The target is a 2'-5' RNA ligase related enzyme from Thermoproteus tenax.

Target sequence: MEGFRPVKPHITLLKLRRPIETTVSARRFLATLGEVVILPSRSKPRFIALEAKPYSDFLSLRRALEVAVGGSLEERYIEFRPHATLYSVRLKRPSEDELEPALREAASLRGFSFEVREVHLVDTTGGEYKSLRSIKLA

Starting nanobody, numbered sequentially rather than by an antibody scheme: QVQLQESGGGLVQPGGSLRLSCAASGSILSVNSFGWYRQAPGKQREPVAISRIGVGTLYAEPVKGRFTISRDNAQNKVYLQMNSLKPEDTAVYYCWLFDLKAKSDSWGQGTQVTVSS

The two are predicted to dock like this:
């Protein structure tokens, strides 16, 4: 590992305590990748990601899902920041010089457009993202 | 620093196909990502297709299903197969490589693609 583990891009909307079967009524929308962000913060860099825009559409989708899953969410009080993670930072306390190349690569994906057309229930307990089912958006 | 030169652009009718090539001046085996960008007149450069080695390939929504990115490591070339071309695809297309170990990216000079009847 070169201190940065590449991650297959995904956008987390909710974290659940258990798998559930539900439906959701929400519309498809066009999204774009925005500015590079370091999560949770630049002083504690664990992930390098891109914003997922527009915020309002992602928030609306999240709210529809919250209603559908009933509010028994496994979620701390953290700000909703829709994003697509590109790298997991493996360096314990990376310097700015060590971060810069991965930030520059991430910035190359800025402006990438995609249609949000479905959501997935994903099992991450095996160390990989395994889709258990999906729900198509209208 | 690896140098990149695109070729294969030109004038094509709507519905036609083109294959863009990008020749690298050295080995591309160590790159982490490679891709194609485009810039239409009066617009900012935008990503078209990006392959992240060992992770997957991303296609911009307007080109998904019509364009295919690939590479030939033995010949140090990157390709963009462009099918079902539309006037909206008219742009200068740029090849791009990123090498995390070398802490550098490389850009080609661009090749013009014009889709017009």
């Amino acid at each position: 590992m070169e201190g940065f583990r590449p991650v297959k891009p995904h956008i987390t909307l909710l974290k659940l305590r258990r798998p559930i079967e539900t439906t959701v009524s929400a519309r498809r929308f066009l999204a774009t990748l925005g500015e590079v962000v370091i999560l949770p913060s630049r002083s504690k860099p664990r992930f390098i990601a891109l914003e997922a825009k527009p915020y309002s559409d992602f928030l609306s989708l999240r709210r529809a899902l919250e209603v559908a899953v009933g509010g028994s969410l496994e979620e701390r009080y953290i700000e909703f920041r829709p994003h697509a993670t590109l790298y997991s930072v493996r360096l314990k306390r990376p310097s700015e010089d060590e971060l810069e190349p991965a930030l520059r690569e991430a910035a190359s994906l800025r402006g990438f457009s995609f249609e949000v057309r479905e959501v997935h229930l994903v099992d991450t307990t095996g160390g990989e993202y395994k889709s258990l089912r999906s729900i198509k958006l209208a | 620093q690896v140098q990149l030169q695109e070729s294969g652009g030109g004038l094509v009718q709507p519905g036609g196909s083109l294959r863009l090539s990008c020749a690298a001046s050295g080995s591309i085996l160590s790159v982490n990502s490679f891709g194609w960008y485009r810039q239409a007149p009066g617009k900012q450069r935008e990503p078209v297709a990006i392959s992240r080695i060992g992770v997957g390939t991303l296609y911009a929504e307007p080109v998904k299903g019509r364009f295919t990115i690939s590479r030939d490591n033995a010949q140090n070339k990157v390709y963009l197969q462009m099918n079902s071309l539309k006037p909206e695809d008219t742009a200068v297309y740029y090849c791009w490589l990123f090498d995390l170990k070398a802490k550098s990216d490389s850009w080609g000079q661009g090749t013009q693609v014009t889709v017009s009847s």

All structures and binding effects here are model predictions, so experiments might show something different.

Once L100->F is introduced, the predicted interaction between binder and target strengthens. In CDR3, the leucine lies against target F4, P101 and A102, whereas the phenylalanine reaches target M1 and E105. Nearby, binder F98 adds contact with target R104. A broad aromatic ring plausibly covers this largely nonpolar patch better than leucine does. This variant becomes the incumbent, the design on which the next step builds.

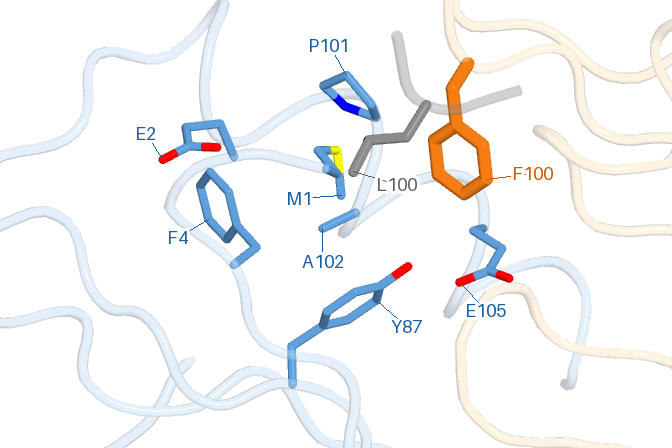
L100->F among target M1, F4, Y87, P101, A102 and E105, with the old side chain gray, the new one orange and target residues blue. Dashes in these pictures mark polar contacts in a single prediction; a bond that most other predictions lack is treated as absent in the text.

The V55->S + L58->P + Y59->R variant is predicted to bind less tightly than the incumbent. All three mutations fall in CDR2. Valine 55 rests on target P6, V7 and K8, but serine only grazes P9. Proline 58 keeps target F112 and loses P9, while position 59 stays peripheral. Binder R52 also trades its hydrogen bonds to the backbone of target V7 and L86 for one to Y87. Thinner packing and a disturbed arginine could both contribute.

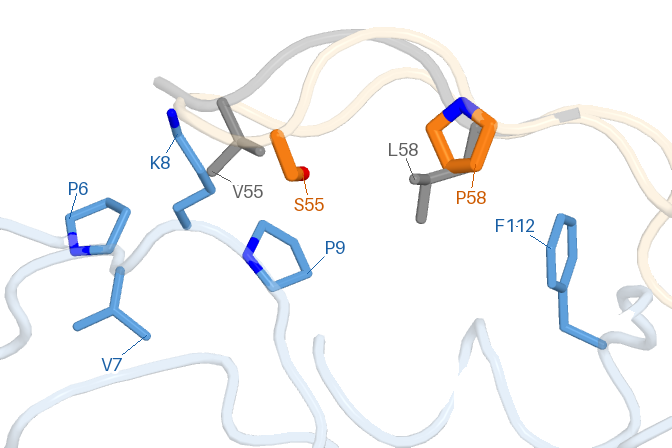
V55->S and L58->P beside target P6, V7, K8, P9 and F112.

V55->F + F100->K renders the binder far less potent in the prediction. Phenylalanine 55 exchanges target K8 for P9 and L86, and binder R52 loses its bond to the backbone of target V7. In CDR3, lysine 100 keeps target M1 but leaves E105. Crowding near R52 and replacing a ring with a flexible, charged chain are both plausible costs, and this step cannot separate them.

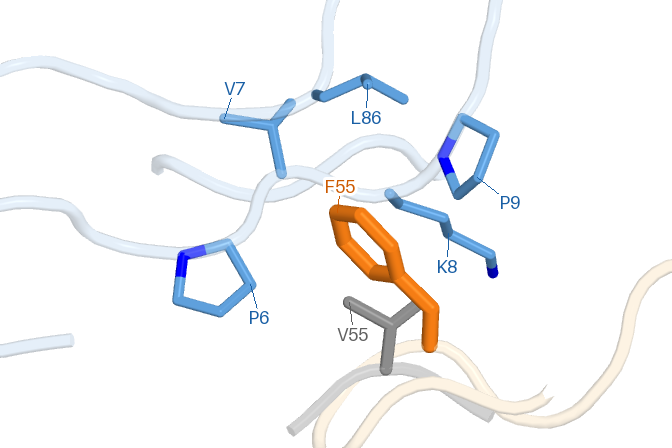
V55->F against target P6, V7, K8, P9 and L86.

The computed outcome for R52->S + F98->Y, relative to the incumbent, is a large loss. No reliable bound arrangement emerges, so there are no new contacts to read. The incumbent's R52 reaches from CDR2 to the backbone of target V7 and L86, a distance serine is unlikely to span. Tyrosine adds a hydroxyl to a CDR3 ring that lies on target P101, R104 and E105, and may share the blame.

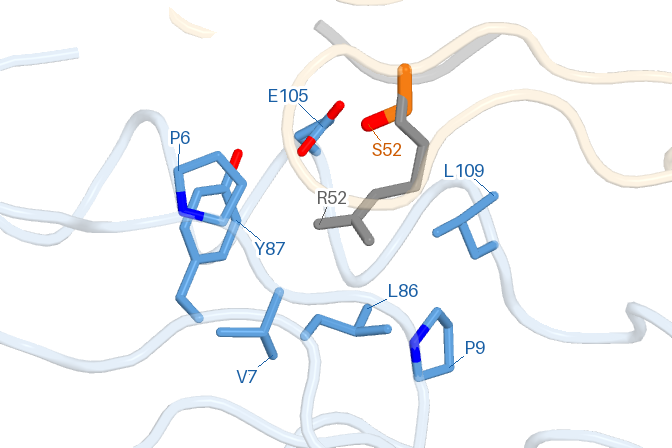
R52->S, laid onto the incumbent's pose, near target V7, L86, Y87 and E105.

Under R52->K + K103->R + D105->Y, predicted binding is much worse. Lysine 52 abandons the backbone of target V7 and L86, instead forming a salt bridge with target E105 and a hydrogen bond to S108. In CDR3, arginine 103 gains a salt bridge with target D97, and tyrosine 105 engages target R104. However, binder V55 slips off target P6 and V7. The new polar contacts apparently cannot repay what CDR2 loses, suggesting that positive charge alone does not replace arginine's branched set of hydrogen-bond donors.

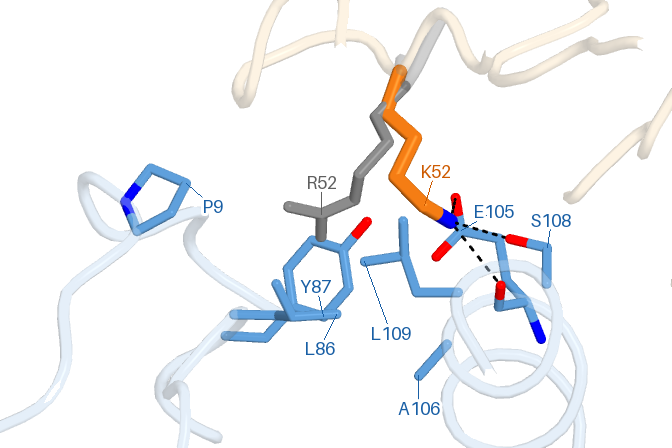
R52->K near target L86, Y87, E105, S108 and L109.

The predicted verdict on I53->A + L58->I + F98->W is that binding worsens sharply. Position 53 only brushes target P6 either way, and isoleucine 58 keeps target F112 while swapping P9 for L109. Tryptophan 98 retains the phenylalanine's partners and adds target M1, but binder S33 and F100 both lose packing against target E105. The larger ring may be crowding its neighbors, although it is not tested alone.

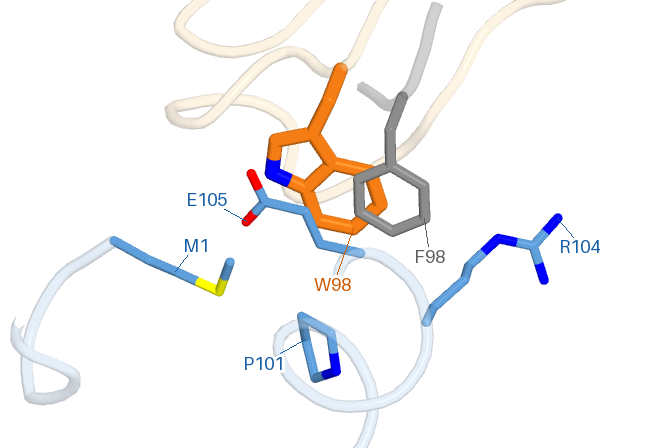
F98->W beside target M1, P101, R104 and E105.

With I53->L + F98->S in place, the modelled interaction weakens. Leucine 53 makes no lasting contact with the target. Serine 98 hydrogen-bonds to target E105 but gives up the ring's packing on P101, R104 and E105, and binder R52 loses its bond to target V7. An exposed hydrogen bond competes with water, so it may be poor compensation for lost nonpolar contact.

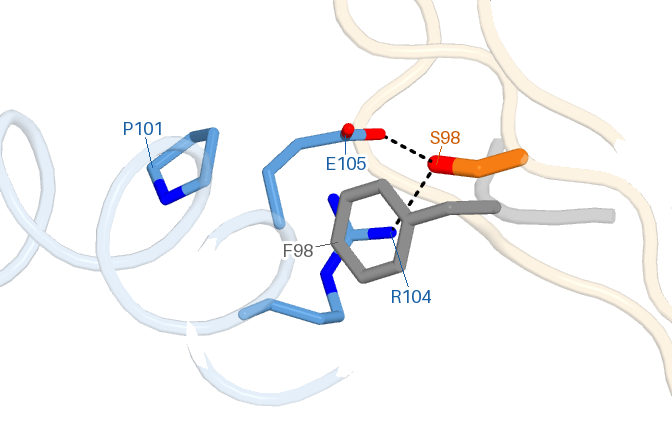
F98->S next to target P101, R104 and E105.

The N32->D + L58->I variant is expected to bind about as tightly as the incumbent, which stays in place. In CDR1, aspartate 32 touches target M1, where asparagine had no steady partner. Isoleucine 58 loses target P9 but preserves the hydrophobic contact with F112. Unless the two effects cancel, this substitution at 58 is tolerated, making it an unlikely main cause of the loss seen alongside F98->W.

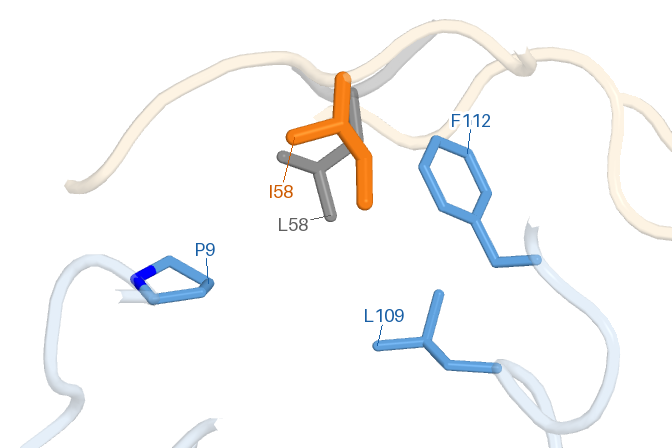
L58->I near target P9, L109 and F112.

S33->K + Y59->M leaves the binder with much lower predicted potency. Serine 33 in CDR1 hydrogen-bonds to target E105. Lysine makes a salt bridge there and also bonds to target S108, while position 59 remains marginal. Meanwhile binder V55, F98 and F100 lose packing on target V7, R104 and E105, respectively. A long side chain at 33 may unsettle the surrounding loops even though its charge is complementary.

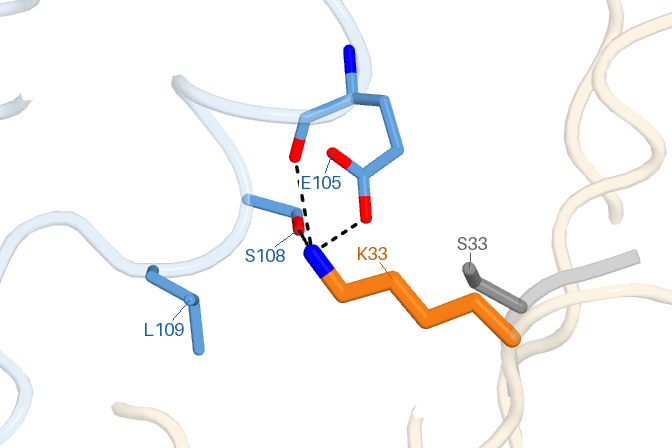
S33->K with target E105, S108 and L109.

For V55->F + T57->I + F100->R, the computed result against the incumbent is a loss. Phenylalanine 55 adds target P9 to the valine's contacts, position 57 stays clear of the target, and arginine 100 retains only target M1. Binder R52 loses both of its bonds to the target backbone. This echoes the earlier pairing of F55 with a basic residue at 100, so the two possible causes remain entangled.

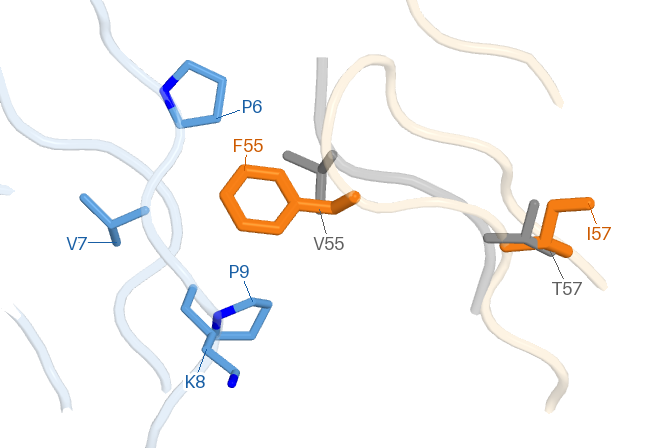
V55->F and T57->I, with target P6, V7, K8 and P9.

Under S33->D, binding is predicted to be far worse, and the model finds no convincing placement for the binder. This single mutation puts a carboxylate where the serine hydroxyl bonds to target E105, so repulsion between negative charges is the likely explanation. Together with the lysine variant, it suggests that position 33 is best kept small and neutral.

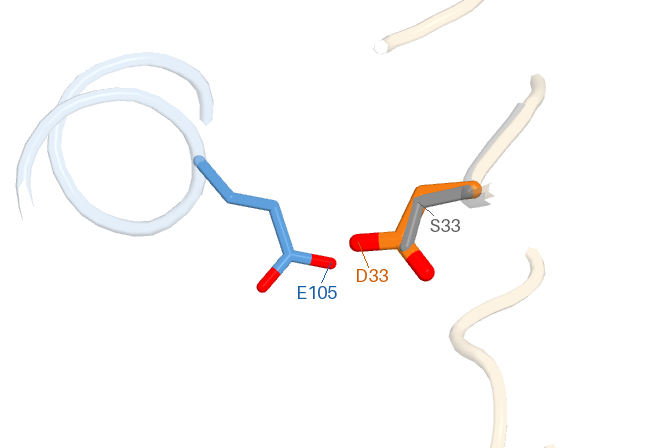
S33->D, laid onto the incumbent's pose, beside target E105.

For I50->V + D105->S, the model's verdict is improved binding. In CDR2, isoleucine 50 touches target L109, while the shorter valine touches both L109 and F112, perhaps by letting the surfaces settle together. Binder E61 also gains packing on target S113. Position 105 in CDR3 barely meets target R104 before or after, though removing its charge could matter near this mostly acidic helix. Neither mutation is isolated, and both pass into the new incumbent.

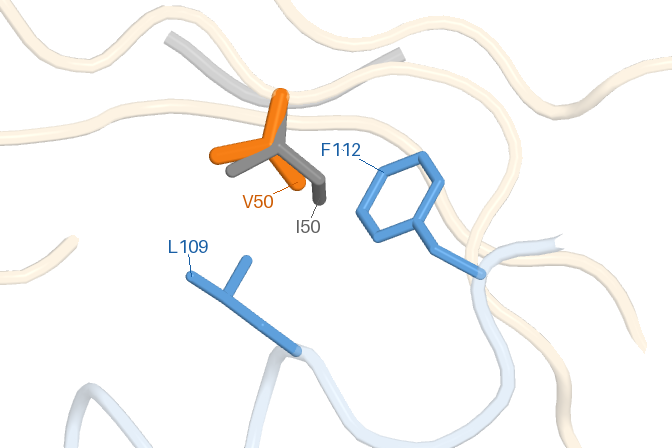
I50->V against target L109 and F112.

Once I53->V + S104->T is introduced, the predicted interaction is essentially unaltered. Valine 53 just skims target P6, where isoleucine has no steady contact, and threonine 104 loses the serine's faint touch on target R104. Conservative changes at the rim of an interface often do little. Neither is kept from this step.

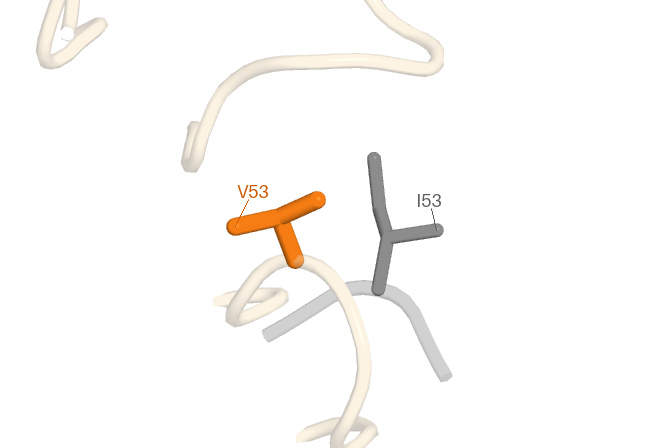
I53->V, with no target residue close enough to be drawn.

The R52->I variant is predicted to bind far less tightly than the incumbent. Here arginine bonds to the backbone of target V7 and L86, rests on L86 and forms a salt bridge with target E105. Isoleucine offers only packing on target L109, while binder V50 loses that same residue and V55 loses target K8. As a lone mutation, this is the clearest evidence that R52 is an anchor, probably because its reach, donors and charge serve several partners at once.

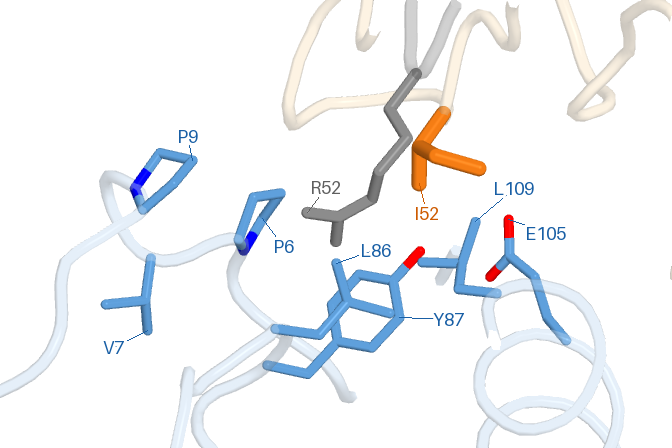
R52->I amid target V7, L86, Y87, E105 and L109.

F98->L + D99->N + S104->T makes the binder more potent in the prediction. Within CDR3, leucine 98 keeps target E105 but releases P101 and R104, and positions 99 and 104 make little or no contact. Elsewhere, binder P47 and L58 gain target L109, while V50 loses F112. These contacts do not clearly explain the gain. Leucine may fit more easily while staying hydrophobic, or neutralizing D99 may ease repulsion from the acidic helix. All three mutations are carried forward.

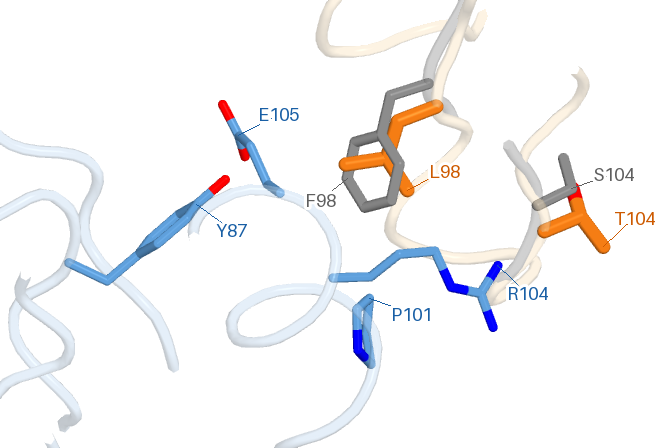
F98->L and S104->T near target Y87, P101, R104 and E105.

The modelled outcome for R52->L + F100->N + T104->I is a heavy loss against the incumbent, with no trustworthy complex to inspect. Leucine cannot supply the arginine's bonds to target V7, L86 and E105. Asparagine replaces a ring that now covers target M1, F4, Y87, P101 and A102, while position 104 is peripheral. Given the R52->I result, losing the arginine may be enough, though the missing ring could add to the damage.

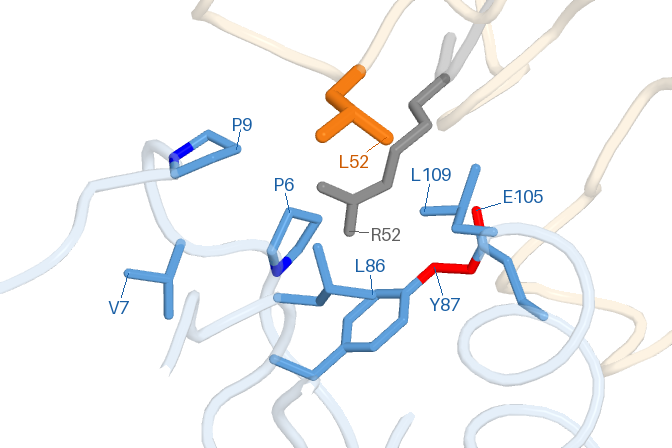
R52->L near target V7, L86, Y87, E105 and L109.

The best design overall carries I50->V + F98->L + D99->N + L100->F + S104->T + D105->S. It is predicted to bind far better than the starting nanobody, with a confidently modelled interface.

Final sequence: QVQLQESGGGLVQPGGSLRLSCAASGSILSVNSFGWYRQAPGKQREPVAVSRIGVGTLYAEPVKGRFTISRDNAQNKVYLQMNSLKPEDTAVYYCWLLNFKAKTSSWGQGTQVTVSS

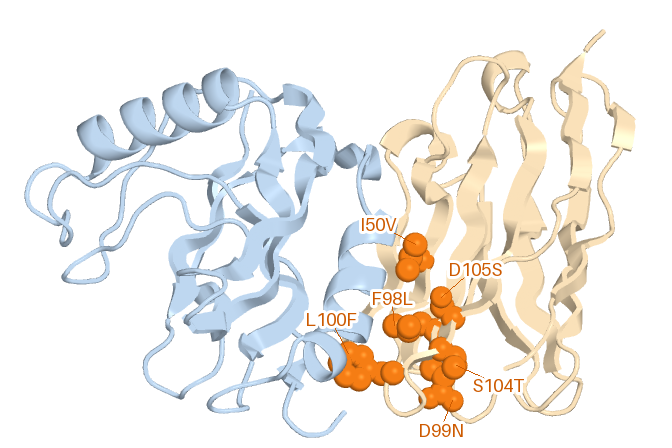
The final complex, with the target pale blue, the binder pale orange and side chains that differ from the start as orange spheres.

Against this target, the predictions favor arginine at binder position 52, linking the backbone of target V7 and L86 with the charge of E105. They favor phenylalanine at 100 over the patch around target M1, F4, Y87, P101 and A102, and a small, neutral serine at 33. Moderately sized hydrophobic residues appear to suit the other contacts, though the evidence comes from combined mutations: valine at 50 and leucine at 58 by target L109 and F112, valine at 55 by P6 and K8, and leucine at 98 by E105.

The framework contributes too, with binder Y37 and W96 on target S108, P47 on target L109 through F112, and E61 bonding to target S113 and R117. These positions are never mutated, so their preferences are untested. Positions 53 and 104 seem to tolerate conservative changes.

The predictions argue against replacing R52 or placing a charge at 33. More tentatively, they disfavor bulkier residues at 55, larger rings or serine at 98, and polar or charged residues at 100. An added salt bridge or hydrogen bond is no guarantee of better predicted binding when the neighboring loops lose their fit.